# Side-chain swaps in an antibody Fv against a bacterial tetratricopeptide repeat protein

Target, a bacterial tetratricopeptide repeat protein or one domain of it: MAIQHLQALELAAQGDWNGAHRLIQNYEDSFACMIHGYLHYVEGDKGNAAYWYQRAGRSVPASSLSEEFDRLYNLAKQI

Starting antibody Fv: VH: EVQLQQSGPDLVKPGASVKISCKTSGYTFTDYTMHWVKQSHGKSLEWIGGIYPKHEITSYNQKFKDKATMTVDKSSSTGYMELRSLTSEDSAVYYCTRHDFLRPKSYKFDYWGQGTLVTVSS VL: DIQMTQTTSSLSASLGDRVTITCSASQGISNYLNWYQQKPDGTVKLLIYYTSNLASGVPSRFSGSGSGTDYSLTISNLEPEDIATYYCQQSYSLPFTFGGGTKLEIK

This is the structural model for those sequences.
Amino acid sequence: MAIQHLQALELAAQGDWNGAHRLIQNYEDSFACMIHGYLHYVEGDKGNAAYWYQRAGRSVPASSLSEEFDRLYNLAKQI
Amino acid sequence: EVQLQQSGPDLVKPGASVKISCKTSGYTFTDYTMHWVKQSHGKSLEWIGGIYPKHEITSYNQKFKDKATMTVDKSSSTGYMELRSLTSEDSAVYYCTRHDFLRPKSYKFDYWGQGTLVTVSS
Amino acid sequence: DIQMTQTTSSLSASLGDRVTITCSASQGISNYLNWYQQKPDGTVKLLIYYTSNLASGVPSRFSGSGSGTDYSLTISNLEPEDIATYYCQQSYSLPFTFGGGTKLEIK
Repeated sequence: MAIQHLQALELAAQGDWNGAHRLIQNYEDSFACMIHGYLHYVEGDKGNAAYWYQRAGRSVPASSLSEEFDRLYNLAKQI
Repeated sequence: EVQLQQSGPDLVKPGASVKISCKTSGYTFTDYTMHWVKQSHGKSLEWIGGIYPKHEITSYNQKFKDKATMTVDKSSSTGYMELRSLTSEDSAVYYCTRHDFLRPKSYKFDYWGQGTLVTVSS
Repeated sequence: DIQMTQTTSSLSASLGDRVTITCSASQGISNYLNWYQQKPDGTVKLLIYYTSNLASGVPSRFSGSGSGTDYSLTISNLEPEDIATYYCQQSYSLPFTFGGGTKLEIK
């Protein structure tokens, strides 16, 4: 179910980092871990970003923050 | 230079609708969110909502979710806010403003439109 | 919703004075606090973001400080163009909320 993933990304897009983080931290699926990692990446917490992306089987992205947001949001919409 | 140019003042009757425009220039419209703020005469500023043009993601203050509708036209770099079912309580100055969401420590309304006065009179 | 309170609604001071405007939040906002200036003609400008960062083009006589729930804006050498209403705003969580404003008048 993608509703929590989509909601977290929509909160992030409107500048509610804390709301997005509070929501997504309650989920442990791979996609939730990527979103969680993204939130730490945008705040500049590279250690936590790497941790959560690794739990999703990925490294921290080399793309820009806005490109990563677009990728995650498009994935959330497809579910 | 970043500019947000709003449509001119409106005098409208109760029960009608009004649509305020906010034309932007000097930046990439789809890279920032646009937010709307109400200021009633002699009162504080109230956040109405925000829209991210790239994906048309909207968030509304619950107080305004049945009153306001935000839209964008990406081809003209213009945002709109429609206020419906107007009452005297809707008489206010309305501002559009720009917000960046990619860096939490930089969350701010950094550029503002000049404001649009809406007057609802019987 | 996070309530922002500016207990002083109006303040009079002399040119050259040091003026401090305060703002409190109903809960901790982790320094996500901005200050705006509204001139009498209705023009709104950002002054300070994230508690203490000076916005581009803003004179260095403006400064911000605070933490937790309690924040302040200081003007260190009051100028005639500083006649305005000053608003704090929390950027911690939606809905974004503003203080009631502090109108600054010069004697």

Every structure and binding outcome described here is computed, not measured. Heavy- and light-chain residues carry the prefixes H: and L:, and target residues have none. Numbering runs sequentially along each chain and follows no antibody scheme.

The site is mostly helical, with a short loop at G15 and D16. In the starting model, CDR-H2 lies against E10, Q14, F69, D70 and Y73. CDR-H3 covers A13, G15, W17, V42, E43, L65, S66 and F69, while CDR-L3 meets G15, D16 and N18. Each round is compared with the parent sequence, meaning the best design up to that point.

## Round 1: H:T33→V

H:T33, in CDR-H1, only grazes A13. With valine here, the design is expected to be a weaker binder, and the parent sequence stays. H:V33 brushes A13 and Q14 without packing firmly on either. The swap replaces a hydroxyl with a methyl group, but these faint contacts do not explain the loss.

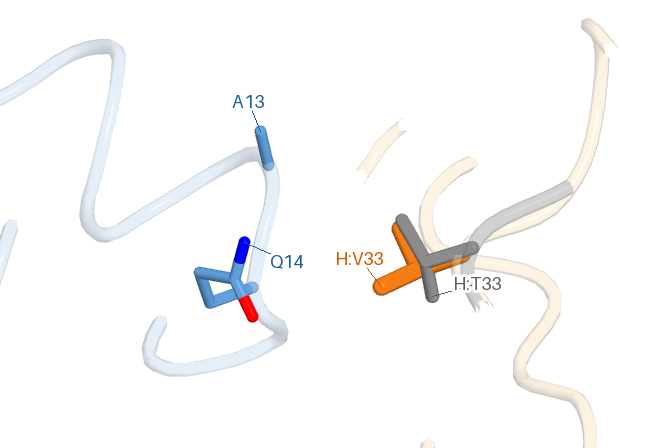
Close-up of H:T33→V near A13 and Q14, with the old side chain in gray, the new one in orange and target residues in blue. These views use one predicted model apiece and draw its polar contacts as dashes; the text goes by what most predictions agree on, which may be fewer bonds.

## Round 2: H:H99→F

H:H99, in CDR-H3, makes only glancing contact with Q14 and G15. Phenylalanine is predicted to boost binding and enters the parent sequence. H:F99 packs on G15, and H:I57 gains a contact with A13. Because glycine has no side chain, it leaves the backbone open to a flat partner, and the larger, nonpolar ring probably covers it better than histidine does.

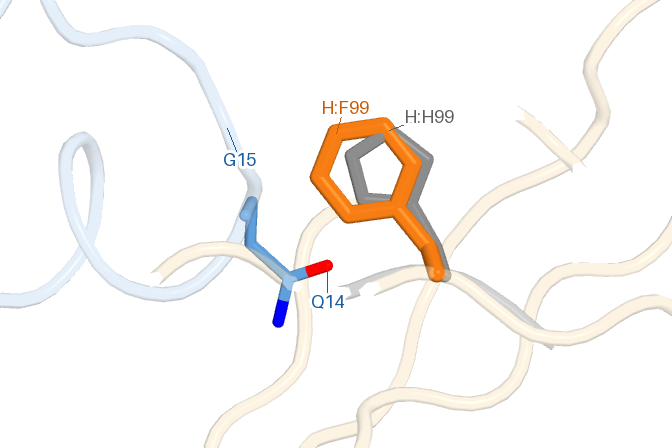
H:H99→F with target residues Q14 and G15.

## Round 3: H:K54→R + H:P104→R

H:K54, in CDR-H2, rests on D70 and forms a salt bridge with it. H:P104, in CDR-H3, lies against W17, V42 and E43. The double-arginine variant is expected to be a stronger binder, and both swaps are carried forward.

H:R54 keeps the salt bridge, though not the packing, and hydrogen-bonds to S66. H:R104 retains the proline's contacts while adding a salt bridge to E43, a hydrogen bond to N18 and a backbone-to-backbone hydrogen bond with V42. Its neighbor H:R103 now packs on L65. Arginine plausibly suits these acidic edges of the site, and replacing proline also frees a backbone NH for hydrogen bonding. Neither swap is tested alone, so the credit cannot be divided.

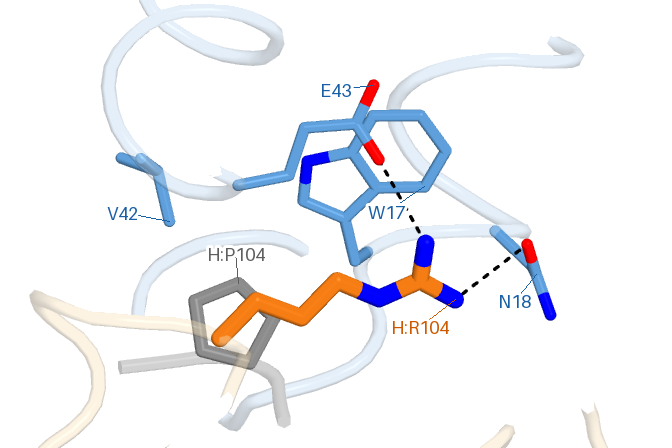
H:P104→R with W17, N18, V42 and E43 of the target.

## Round 4: L:S91→L

L:S91, in CDR-L3, is just within reach of G15. Leucine leaves predicted binding about the same and is not adopted. It touches G15 no more firmly than serine does, so the added bulk apparently finds no target surface to cover.

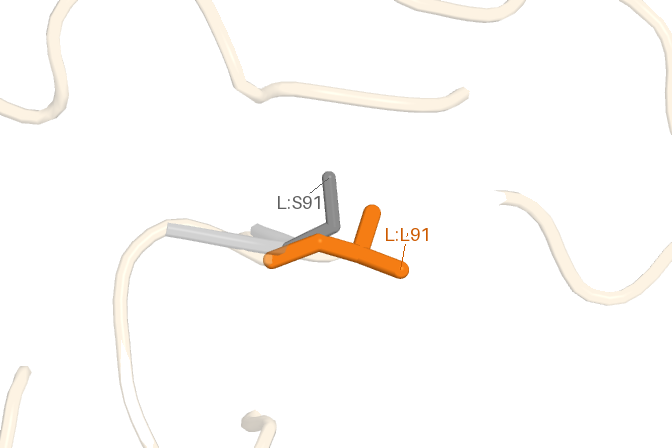
Close-up of L:S91→L, with no target residue near enough to be drawn.

## Round 5: H:G50→A

In the parent sequence, H:G50 of CDR-H2 has only marginal contact with Q14. The alanine variant is expected to bind about as well, and glycine remains. H:A50 has no steady target contact. L:L94 gains packing on Q14 while H:I57 loses its backbone hydrogen bond to that residue, and the changes may offset each other.

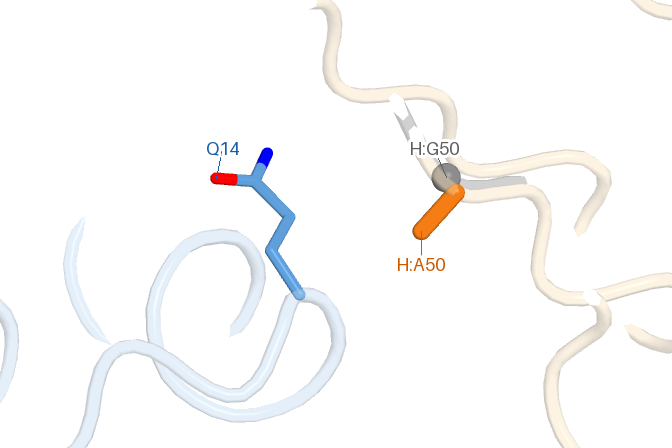
H:G50→A beside target residue Q14.

## Round 6: H:I57→L + H:L102→S

H:I57, in CDR-H2, packs on E10, A13, F69 and Y73 and makes a backbone hydrogen bond to Q14. H:L102, in CDR-H3, covers L65 and S66. Together the swaps are predicted to diminish binding, so neither is kept.

H:L57 holds on to E10, Y73 and the Q14 bond but loses A13 and F69. H:S102 merely skims V42, L65 and S66, and the hydrogen bond from H:R54 to S66 disappears. Reduced nonpolar packing is the likely cause, since leucine branches differently from isoleucine and serine is small and polar. Either swap could be responsible.

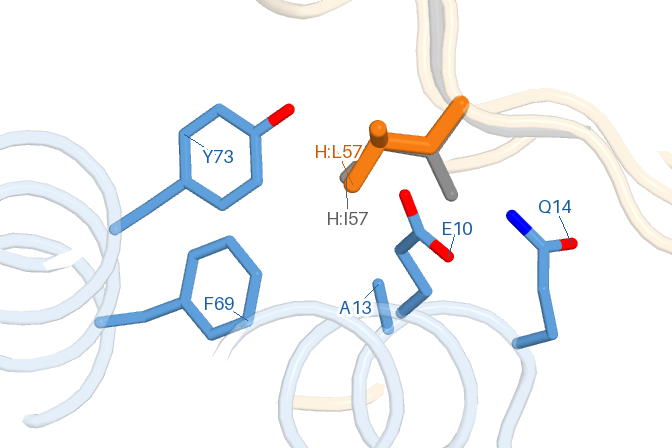
H:I57→L among target residues E10, A13, Q14, F69 and Y73.

## Round 7: H:F101→L

The ring of H:F101, in CDR-H3, sits against A13 and F69. Leucine is predicted to diminish binding sharply and is discarded. H:L101 reaches A13 but no longer packs on F69. Elsewhere, H:I57 loses A13, and both H:R54 and H:L102 lose their hold on S66. The ring seems to fill a space that a shorter aliphatic side chain cannot, and may help seat the neighboring residues.

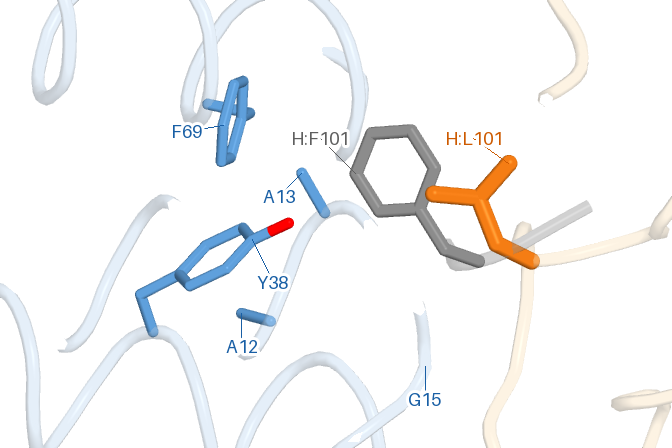
H:F101→L with A12, A13, G15, Y38 and F69 of the target.

## Round 8: H:Y52→M + H:I57→N

Both of these CDR-H2 residues pack on F69, and H:I57 also engages E10, A13, Q14 and Y73. The variant is expected to be a much weaker binder, which leaves the parent sequence unchanged.

H:M52 still lies on F69, but H:N57 keeps only E10, and the bond between H:R54 and S66 is lost. A polar amide is probably a poor match for the nonpolar surface of A13, F69 and Y73. The contacts point toward H:N57, although removing the ring at H:52 may also contribute.

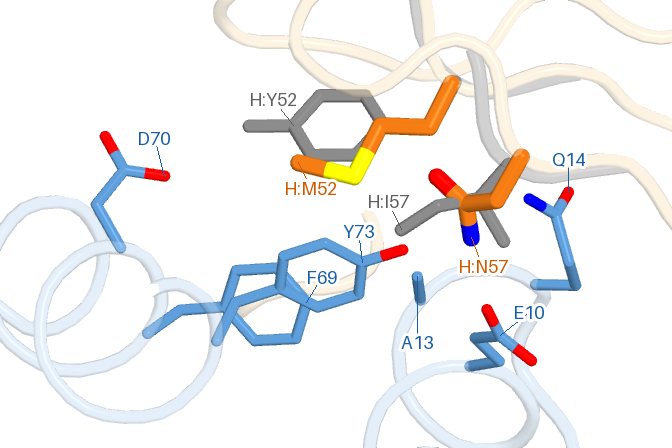
H:Y52→M + H:I57→N with target residues E10, A13, Q14, F69, D70 and Y73.

## Round 9: H:F101→G

This swap removes the side chain that packs on A13 and F69. A far weaker binder is predicted, and phenylalanine stays. H:G101 makes no lasting contact with the target, while H:I57 again loses A13 and H:R54 its bond to S66. Glycine probably leaves a gap at the interface and may also loosen CDR-H3.

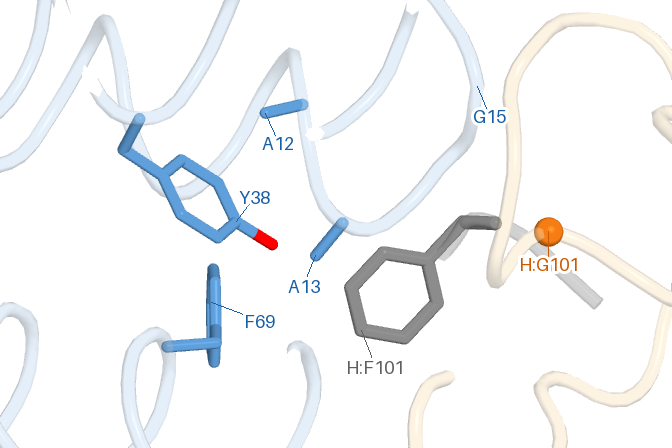
H:F101→G with target residues A12, A13, G15, Y38 and F69.

## Round 10: H:Y52→H

H:Y52, which packs on F69, is here changed on its own. Histidine is predicted to diminish binding and is not retained. H:H52 only brushes A13, Q14 and F69, and H:I57 loses its packing on A13. The smaller, more polar ring appears unable to cover F69 as tyrosine does.

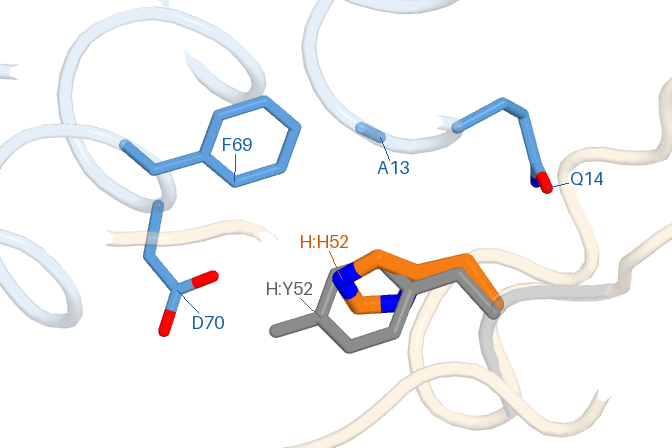
H:Y52→H near A13, Q14, F69 and D70 of the target.

## Round 11: H:H55→Y

H:H55, in CDR-H2, lies against F69 and Y73 and hydrogen-bonds to D70. The tyrosine variant is expected to be a stronger binder and becomes the parent sequence. H:Y55 preserves all of these interactions and also packs on D70. Tyrosine likely fits because it offers a broader ring to the aromatic residues while still being able to donate a hydrogen bond to the aspartate.

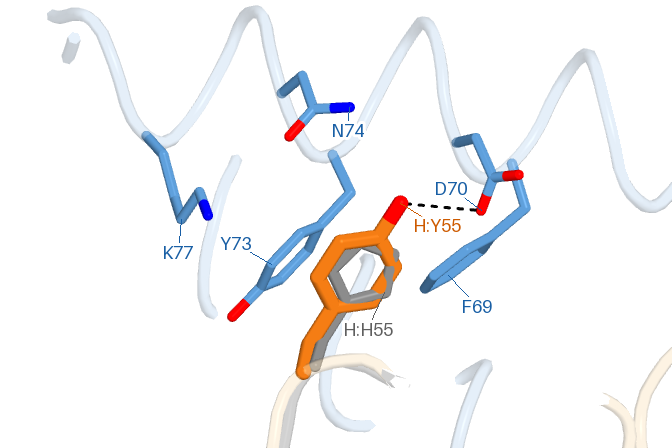
H:H55→Y with target residues F69, D70, Y73, N74 and K77.

## Round 12: H:T58→N

H:T58, in CDR-H2, grazes Q14. Predicted binding is essentially unchanged with asparagine, so threonine is kept. H:N58 gains a backbone hydrogen bond to Q14, while H:R54 loses its bond to S66. The exchange may be an even one, and a new hydrogen bond evidently does not guarantee a better prediction.

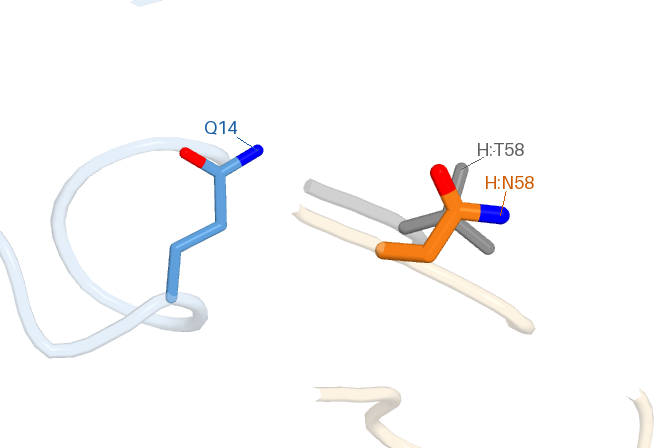
H:T58→N next to target residue Q14.

## Round 13: H:R103→Y

H:R103, in CDR-H3, rests on L65. Tyrosine is expected to make little difference to binding and is not carried forward. H:Y103 packs on the same leucine, which suggests that either an arginine's hydrocarbon stem or a ring can serve, and that the charge matters little here.

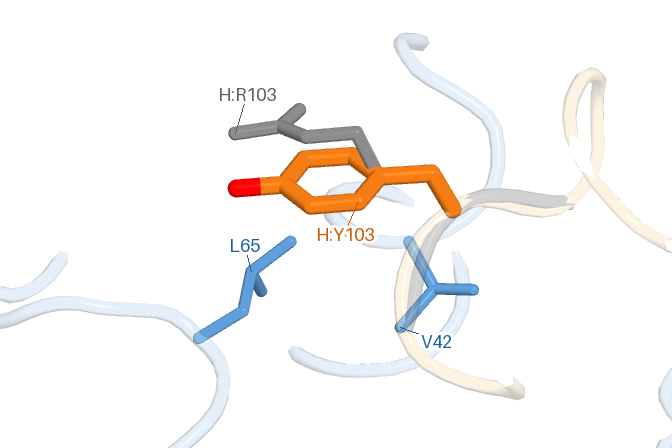
H:R103→Y with V42 and L65 of the target.

## Round 14: H:I51→V

H:I51, in CDR-H2, makes only light contact with Q14. The valine variant is predicted to bind about equally well, and the parent sequence stands. H:V51 is just as peripheral. H:R54 loses its bond to S66 and H:Y55 its packing on D70, so neither contact seems decisive by itself.

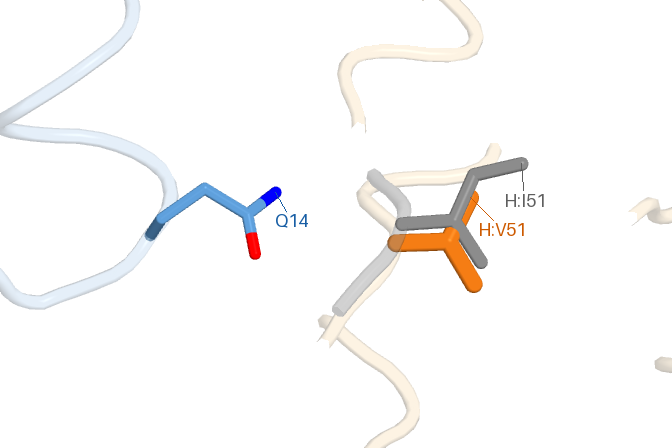
H:I51→V near target residue Q14.

## Round 15: H:F101→Y

This swap adds a hydroxyl to the ring that packs on A13 and F69. It is predicted to diminish binding severely, and H:F101 remains. H:Y101 still touches both residues, but H:I57 loses A13 and H:R54 loses S66, as they do with leucine and glycine.

The contacts alone do not account for so large a drop. One possibility is that the hydroxyl crowds the site or is buried without a partner. Taken together, the variants at H:101 suggest a snug, nonpolar space closely matched to phenylalanine.

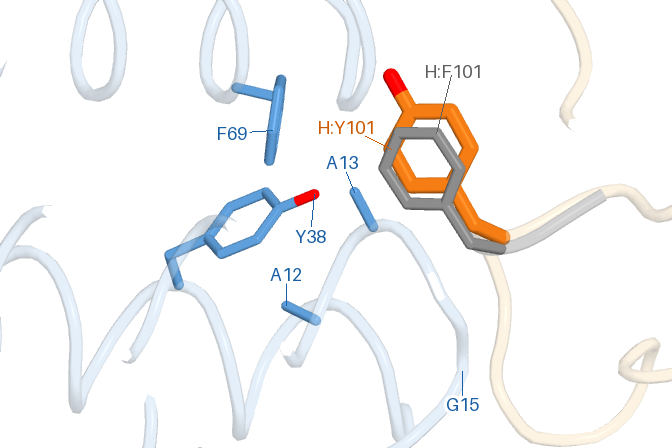
H:F101→Y among A12, A13, G15, Y38 and F69 of the target.

## Round 16: H:Y52→P + H:S59→F

In CDR-H2, H:Y52 packs on F69 and H:S59 on Q14. With both swaps the design is expected to be a weaker binder, and neither is adopted.

H:F59 packs on A13 and Q14, and L:L94 gains Q14, but H:P52 has no steady target contact. H:R54 loses both its S66 hydrogen bond and its D70 salt bridge, and H:I57 loses A13. Proline removes the aromatic partner of F69 and may reshape the loop, although the effect of H:F59 alone is unknown.

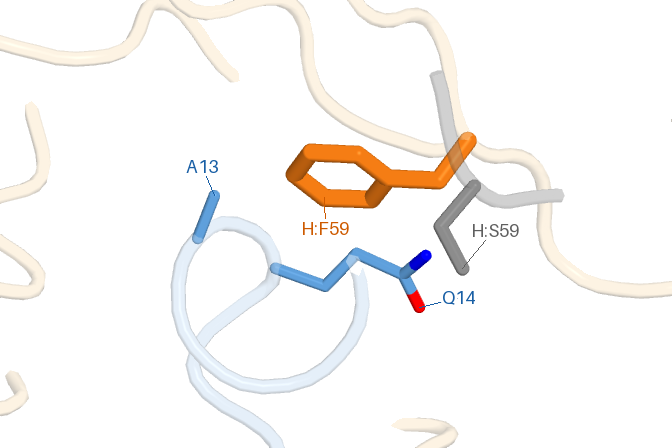
H:S59→F with target residues A13 and Q14.

## The resulting design

The best design is the parent sequence set in round 11, which carries H:K54→R + H:H55→Y + H:H99→F + H:P104→R and the original light chain. It is expected to be a much stronger binder than the starting Fv, and its interface is predicted with confidence.

Final sequence: VH: EVQLQQSGPDLVKPGASVKISCKTSGYTFTDYTMHWVKQSHGKSLEWIGGIYPRYEITSYNQKFKDKATMTVDKSSSTGYMELRSLTSEDSAVYYCTRFDFLRRKSYKFDYWGQGTLVTVSS VL: DIQMTQTTSSLSASLGDRVTITCSASQGISNYLNWYQQKPDGTVKLLIYYTSNLASGVPSRFSGSGSGTDYSLTISNLEPEDIATYYCQQSYSLPFTFGGGTKLEIK

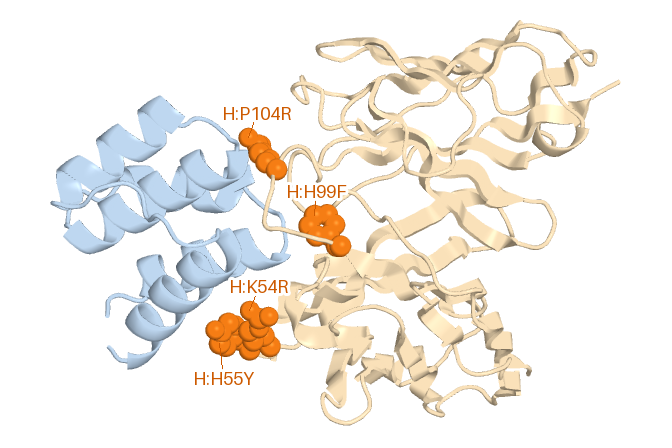
The whole final complex, with the target in pale blue, the binder in pale orange and side chains that differ from the start as orange spheres.

## What the target wants from a binder

The predictions favor close nonpolar and aromatic packing around A13, F69 and Y73. H:101 is the most demanding position tested and calls for phenylalanine, since smaller residues and even tyrosine bring large predicted losses. Tyrosine is preferred at H:52, which packs on F69, and at H:55, which also hydrogen-bonds to D70. Isoleucine at H:57 spans this patch and leucine at H:102 covers L65, although both are varied only alongside other swaps.

Over G15, the models favor phenylalanine at H:99, with H:Y107 and L:F96 packing there too. At the acidic edges they favor arginines at H:54 and H:104, tested as a pair, which face D70 and E43. L:Y92 and L:L94 complete the interface at N18 and D16.

The swaps tried at H:50, H:51, H:58, H:103 and L:91 offer no predicted gain. The predictions argue against valine at H:33, against any of the tested replacements for H:F101, and against smaller or more polar side chains that pull away from F69.